# Minibinder variants against a Frankiaceae pyrophosphorylase

The target was a pyrophosphorylase from Frankiaceae, possibly a single domain of it, and the site was a mostly helical surface.

Target sequence: MTLSSDVTVRSTPQAVAAISDLASIVNGPLLTHFDELRSTARTLTDPESWDGRGATEFRTTVWPGYERTLTELHARLDQLRTRLAEIQSEIQSAG

Starting minibinder, 65 residues: DIELFRRVVEEGRRAARRGVSMRALTEEAGEAFRRAEASGDPPELVRAITVYLALIKVLTEVLRS

The site combined hydrophobic and aromatic target residues, including L37, W50, F58, Y66, L70 and L73, with polar ones such as H33, E36, T40 and R76. All structures and binding outcomes here came from computational prediction, and none was measured experimentally. Each step made one mutation in the current lead, the best binder design up to that point.

## Step 1: D1N

D1N ranked far lower than the starting design. The N-terminal aspartate had only grazed target V62 and Y66, yet the asparagine variant could not be placed reliably on the target. Such light contacts did not explain the loss.

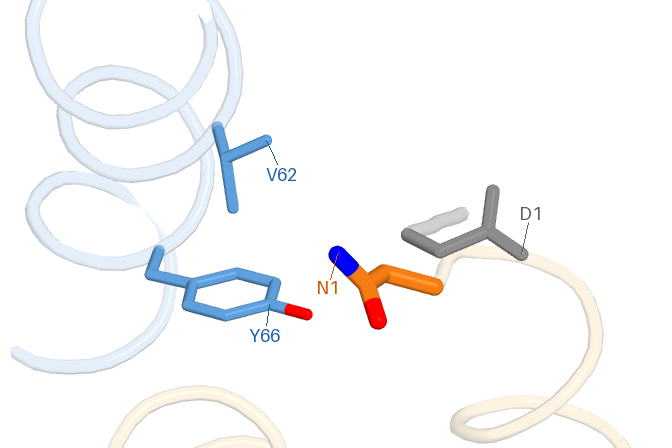
D1N beside target V62 and Y66, with the old side chain gray, the new one orange and target residues blue. In every panel, a dashed line is a polar contact in that particular model; only those that persist from model to model count as bonds in the text.

## Step 2: E27F

E27F left predicted affinity about the same and was not kept. The glutamate, on binder helix 2, had brushed target P29 and H33. Phenylalanine found no consistent partner, so its extra hydrophobic surface apparently went unused.

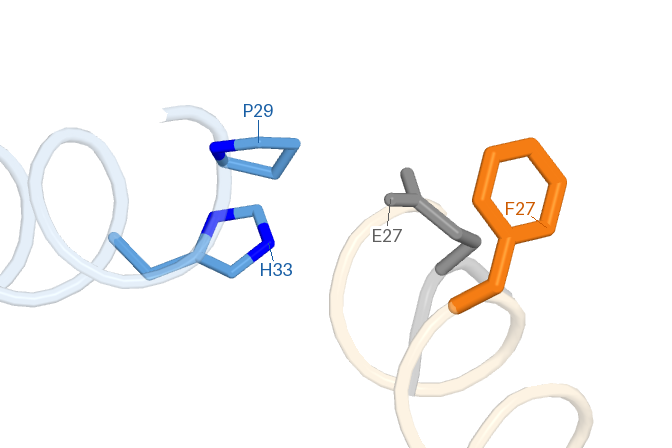
E27F with target P29 and H33.

## Step 3: L53G

With L53G, predicted affinity was far lower. The leucine, in the middle of binder helix 3, had nestled among target L37, Y66, T69 and L70, and the variant had no dependable binding mode. Glycine probably left that space empty and may also have loosened the helix.

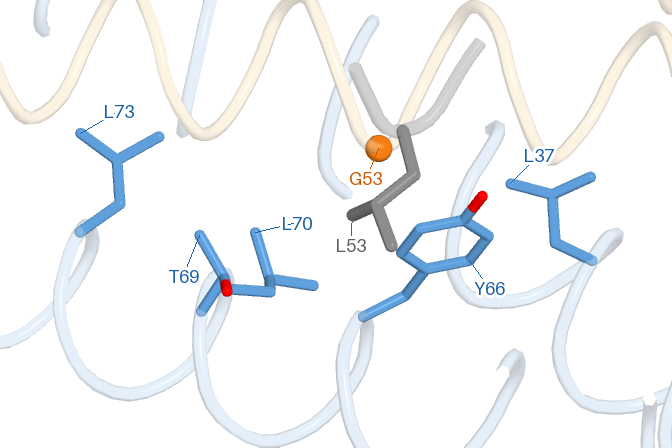
L53G among target L37, Y66, T69, L70 and L73.

## Step 4: V46I

V46I ranked much lower than the current lead. Valine on binder helix 3 had rested against target W50 and F58, whereas isoleucine left the binder's placement uncertain. These aromatic rings may have allowed no room for an extra carbon.

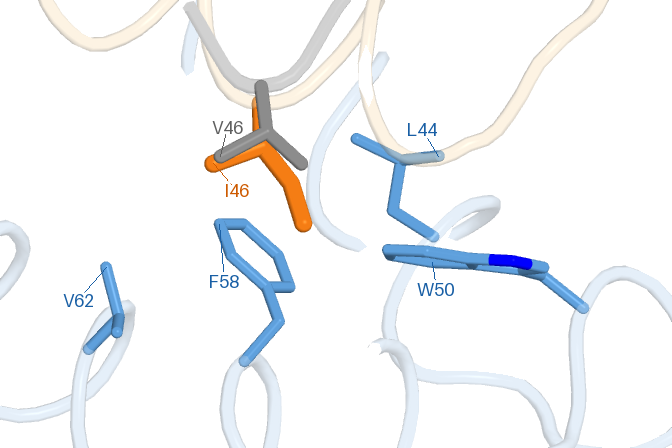
V46I, overlaid on the earlier design's pose, with target L44, W50, F58 and V62.

## Step 5: F33N

F33N lowered predicted affinity sharply. The ring had reached from binder helix 2 across target E36, L37 and T40, and no reliable complex was predicted without it. A small, polar amide was probably poor cover for the target's leucine.

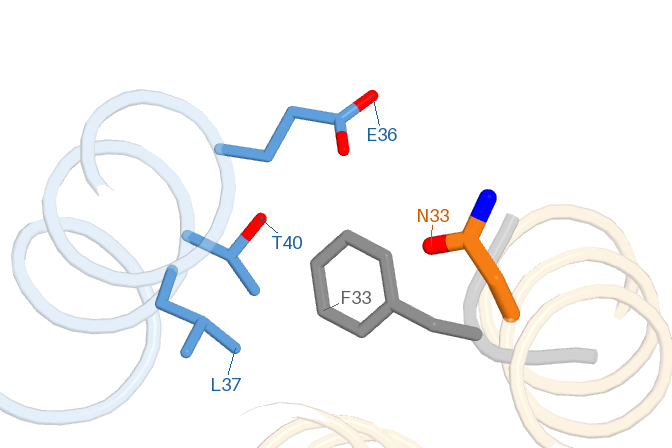
F33N, superimposed on the earlier design's pose, with target E36, L37 and T40.

## Step 6: Y52F

The Y52F variant ranked far lower. Tyrosine on binder helix 3 had lain against target H33 and L37 while hydrogen bonding to H33 and E36. Phenylalanine lacked only the hydroxyl but gave no trustworthy pose, suggesting that those hydrogen bonds helped position the binder.

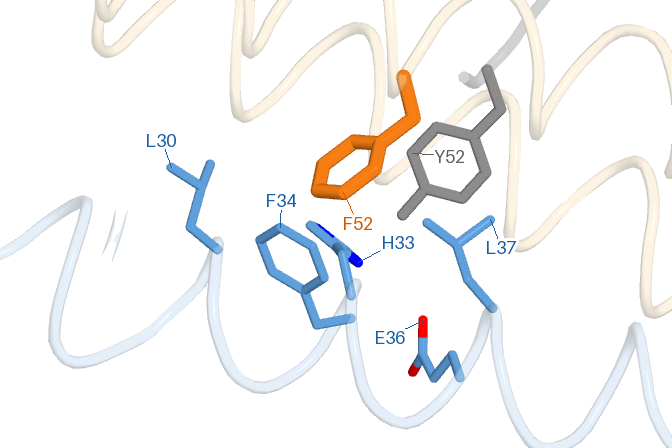
Y52F with target L30, H33, F34, E36 and L37.

## Step 7: E37R

E37R ranked higher and replaced the starting design as the current lead. Glutamate on binder helix 2 had hydrogen bonded to target T40, while arginine only skimmed target E36 and T40. The gain was plausibly electrostatic, since a positive charge replaced a negative one near the target's acidic E36.

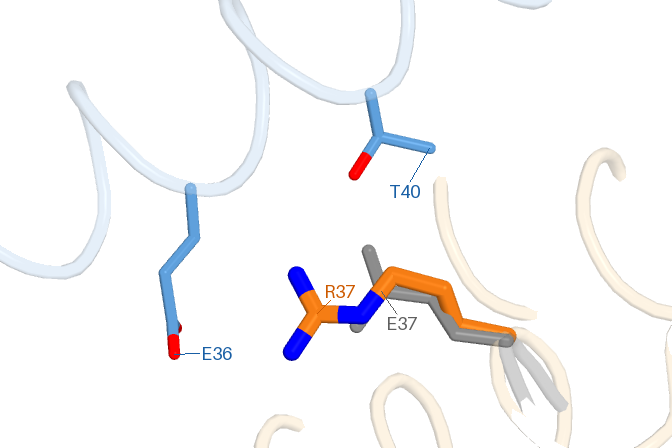
E37R beside target E36 and T40.

## Step 8: R37K

R37K ranked about level with the current lead, so arginine stayed. Lysine retained a light touch on target T40 but not E36, and binder L63 lost contact with target I25. The tie suggested that charge mattered more here than the exact side chain.

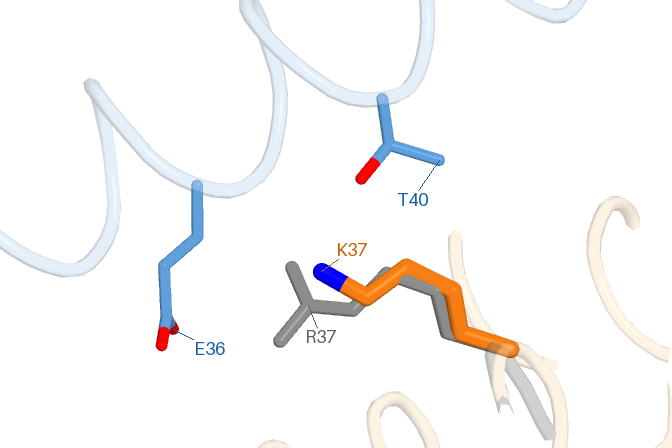
R37K beside target E36 and T40.

## Step 9: L53Y

After L53Y, predicted affinity was much lower. Leucine had fitted against target L37, Y66, T69 and L70, but the tyrosine variant could not be positioned with confidence. Since glycine had also fared badly, this pocket appeared to need a side chain of closely matched size.

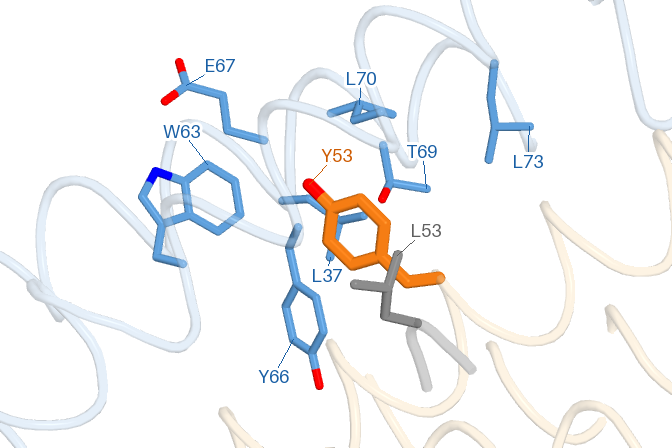
L53Y among target L37, W63, Y66, E67, T69, L70 and L73.

## Step 10: D1S

D1S gave higher predicted affinity and was carried forward with E37R. Serine preserved the backbone hydrogen bond to target Y66 that aspartate made in the preceding lead and also settled against target V62, although binder T26 lost contact with target H33. Removing the charge seemed an insufficient explanation, given the result with asparagine. Serine's smaller size may have allowed a closer fit.

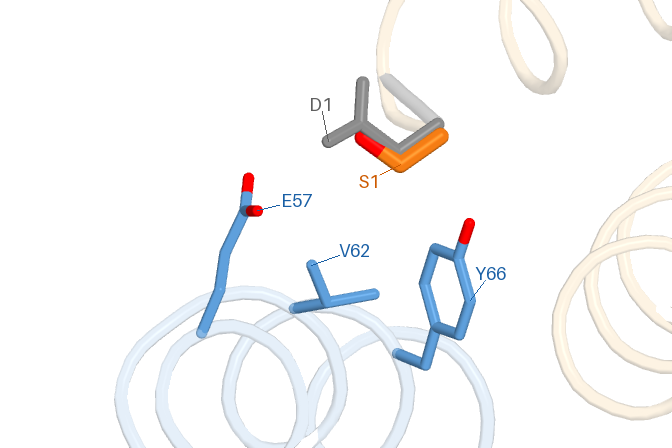
D1S with target E57, V62 and Y66.

## Step 11: L53M

L53M ranked far lower than the current lead. Methionine still met target Y66, T69 and L70, but no longer L37. Binder S1 and Y52 lost their hydrogen bonds to target Y66 and E36 respectively, and binder T50 lost its packing against Y66. New contacts from binder R23, R34 and R37 did not compensate. Leucine's branched shape therefore seemed to matter as well as its size.

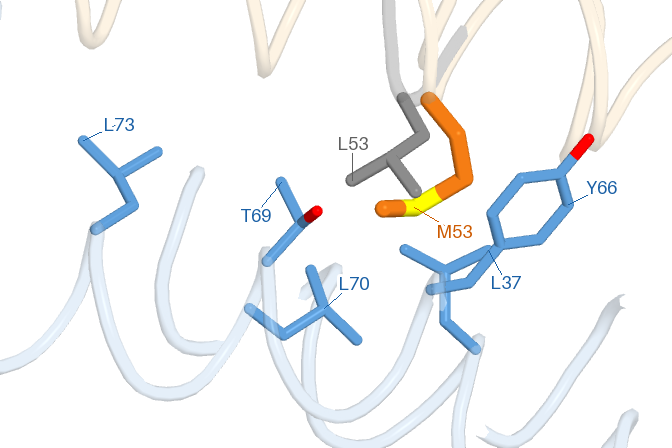
L53M among target L37, Y66, T69, L70 and L73.

## Step 12: F33L

With F33L, the design ranked much lower. Leucine reached target L37 but gave up the ring's contacts with E36 and T40. Some contacts formed elsewhere, while the losses included the hydrogen bond from binder Y52 to target E36. Taken with F33N, this suggested that the position needed the breadth of a ring as well as hydrophobicity.

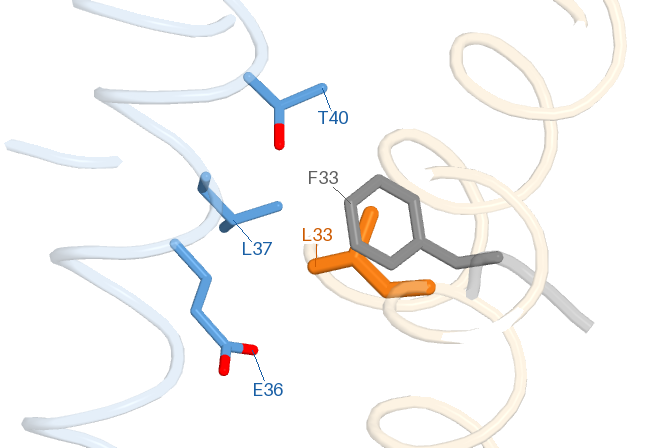
F33L with target E36, L37 and T40.

## Step 13: K57H

K57H lowered predicted affinity. Both side chains leaned from binder helix 3 onto target L73. Histidine removed a positive charge near target R76, and binder R37 gained a hydrogen bond to target T40. Both changes looked favorable, so the contacts left the decline unexplained.

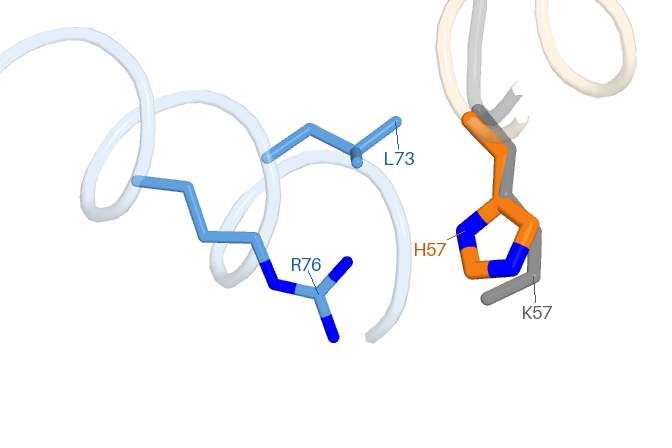
K57H beside target L73 and R76.

## Step 14: I2V

I2V made little difference to the ranking and was not adopted. Isoleucine on binder helix 1 had been just within reach of target Y66, and valine made no lasting contact. Binder S1 gained a hydrogen bond to target Y66 and binder T60 met target L77, without evident benefit.

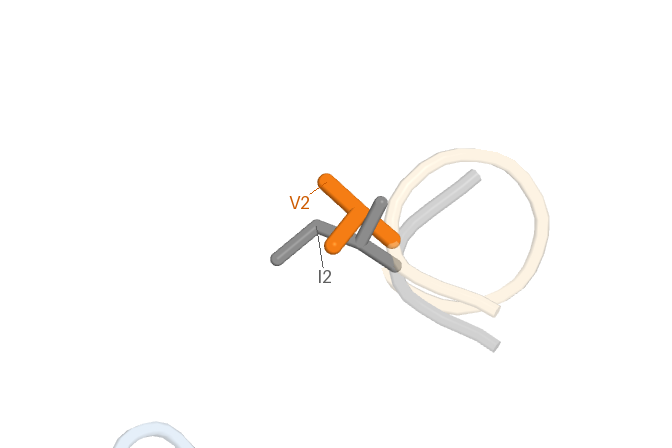
I2V, with no target residue near enough to be drawn.

## Step 15: R64T

R64T ranked higher, joining D1S and E37R in the current lead. Arginine at the end of binder helix 3 had lain against target R76, close to the positive charge of target R83. Threonine hydrogen bonded to R76 and sat against both it and target L80. The short, neutral side chain probably relieved repulsion while fitting this basic patch more closely.

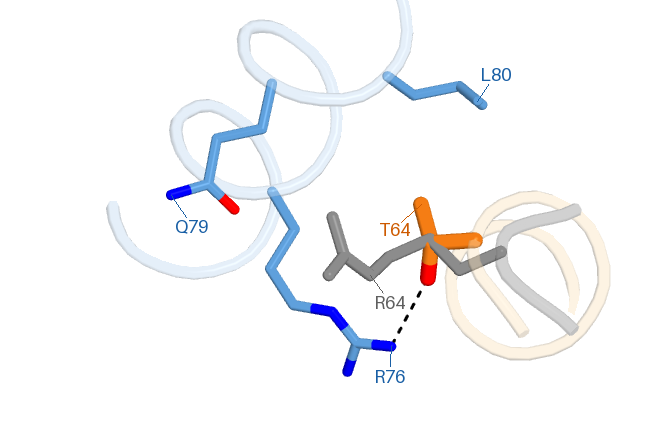
R64T with target R76, Q79 and L80.

## Step 16: Y52T

Y52T gave lower predicted affinity, so tyrosine stayed. Threonine kept contact with target L37 but lost the packing against H33 and the hydrogen bonds to H33 and E36. The salt bridge from binder R34 to target E36 also disappeared, although binder R23 and T26 found new contacts. As with Y52F, the loss of a long-reaching hydroxyl was a likely cause.

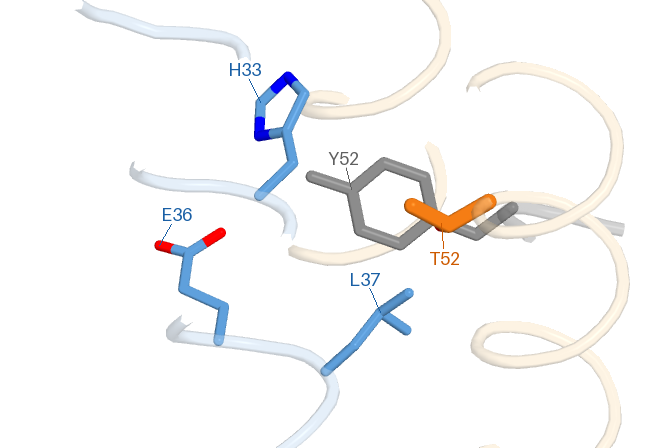
Y52T with target H33, E36 and L37.

## The final design

The best design overall was D1S+E37R+R64T. It ranked far higher than the start, and its interface was predicted with confidence.

Final sequence: SIELFRRVVEEGRRAARRGVSMRALTEEAGEAFRRARASGDPPELVRAITVYLALIKVLTEVLTS

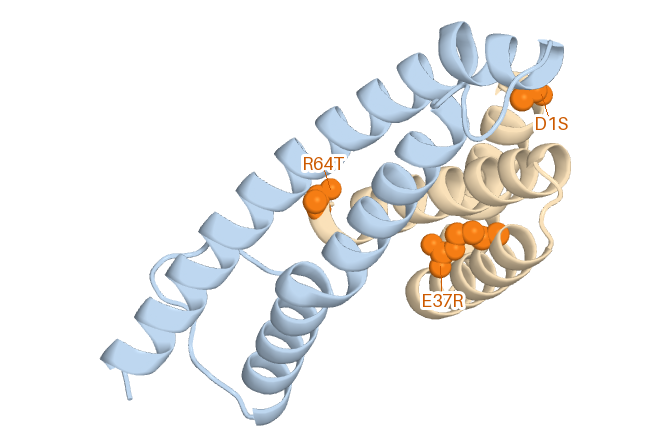
The whole final complex, with the target pale blue, the binder pale orange and the side chains of D1S+E37R+R64T as orange spheres.

## What the predictions favored

Binder helix 3 carried most of the modelled interface. The predictions favored compact V46 against target W50 and F58, branched L53 among target L37, Y66, T69 and L70, and Y52 with its hydroxyl reaching target H33 and E36. From helix 2, the broad ring of binder F33 covered target E36, L37 and T40. Binder I49, T50 and I56 also lined the interface but were not varied.

The gains came at the edges, where the preferred binder residues were a small serine at position 1, arginine or lysine at 37 near acidic target E36, and neutral threonine at 64 beside basic target R76. The predictions argued against asparagine at binder position 1, histidine at 57, and even conservative changes in the core, such as V46I, Y52F and L53M.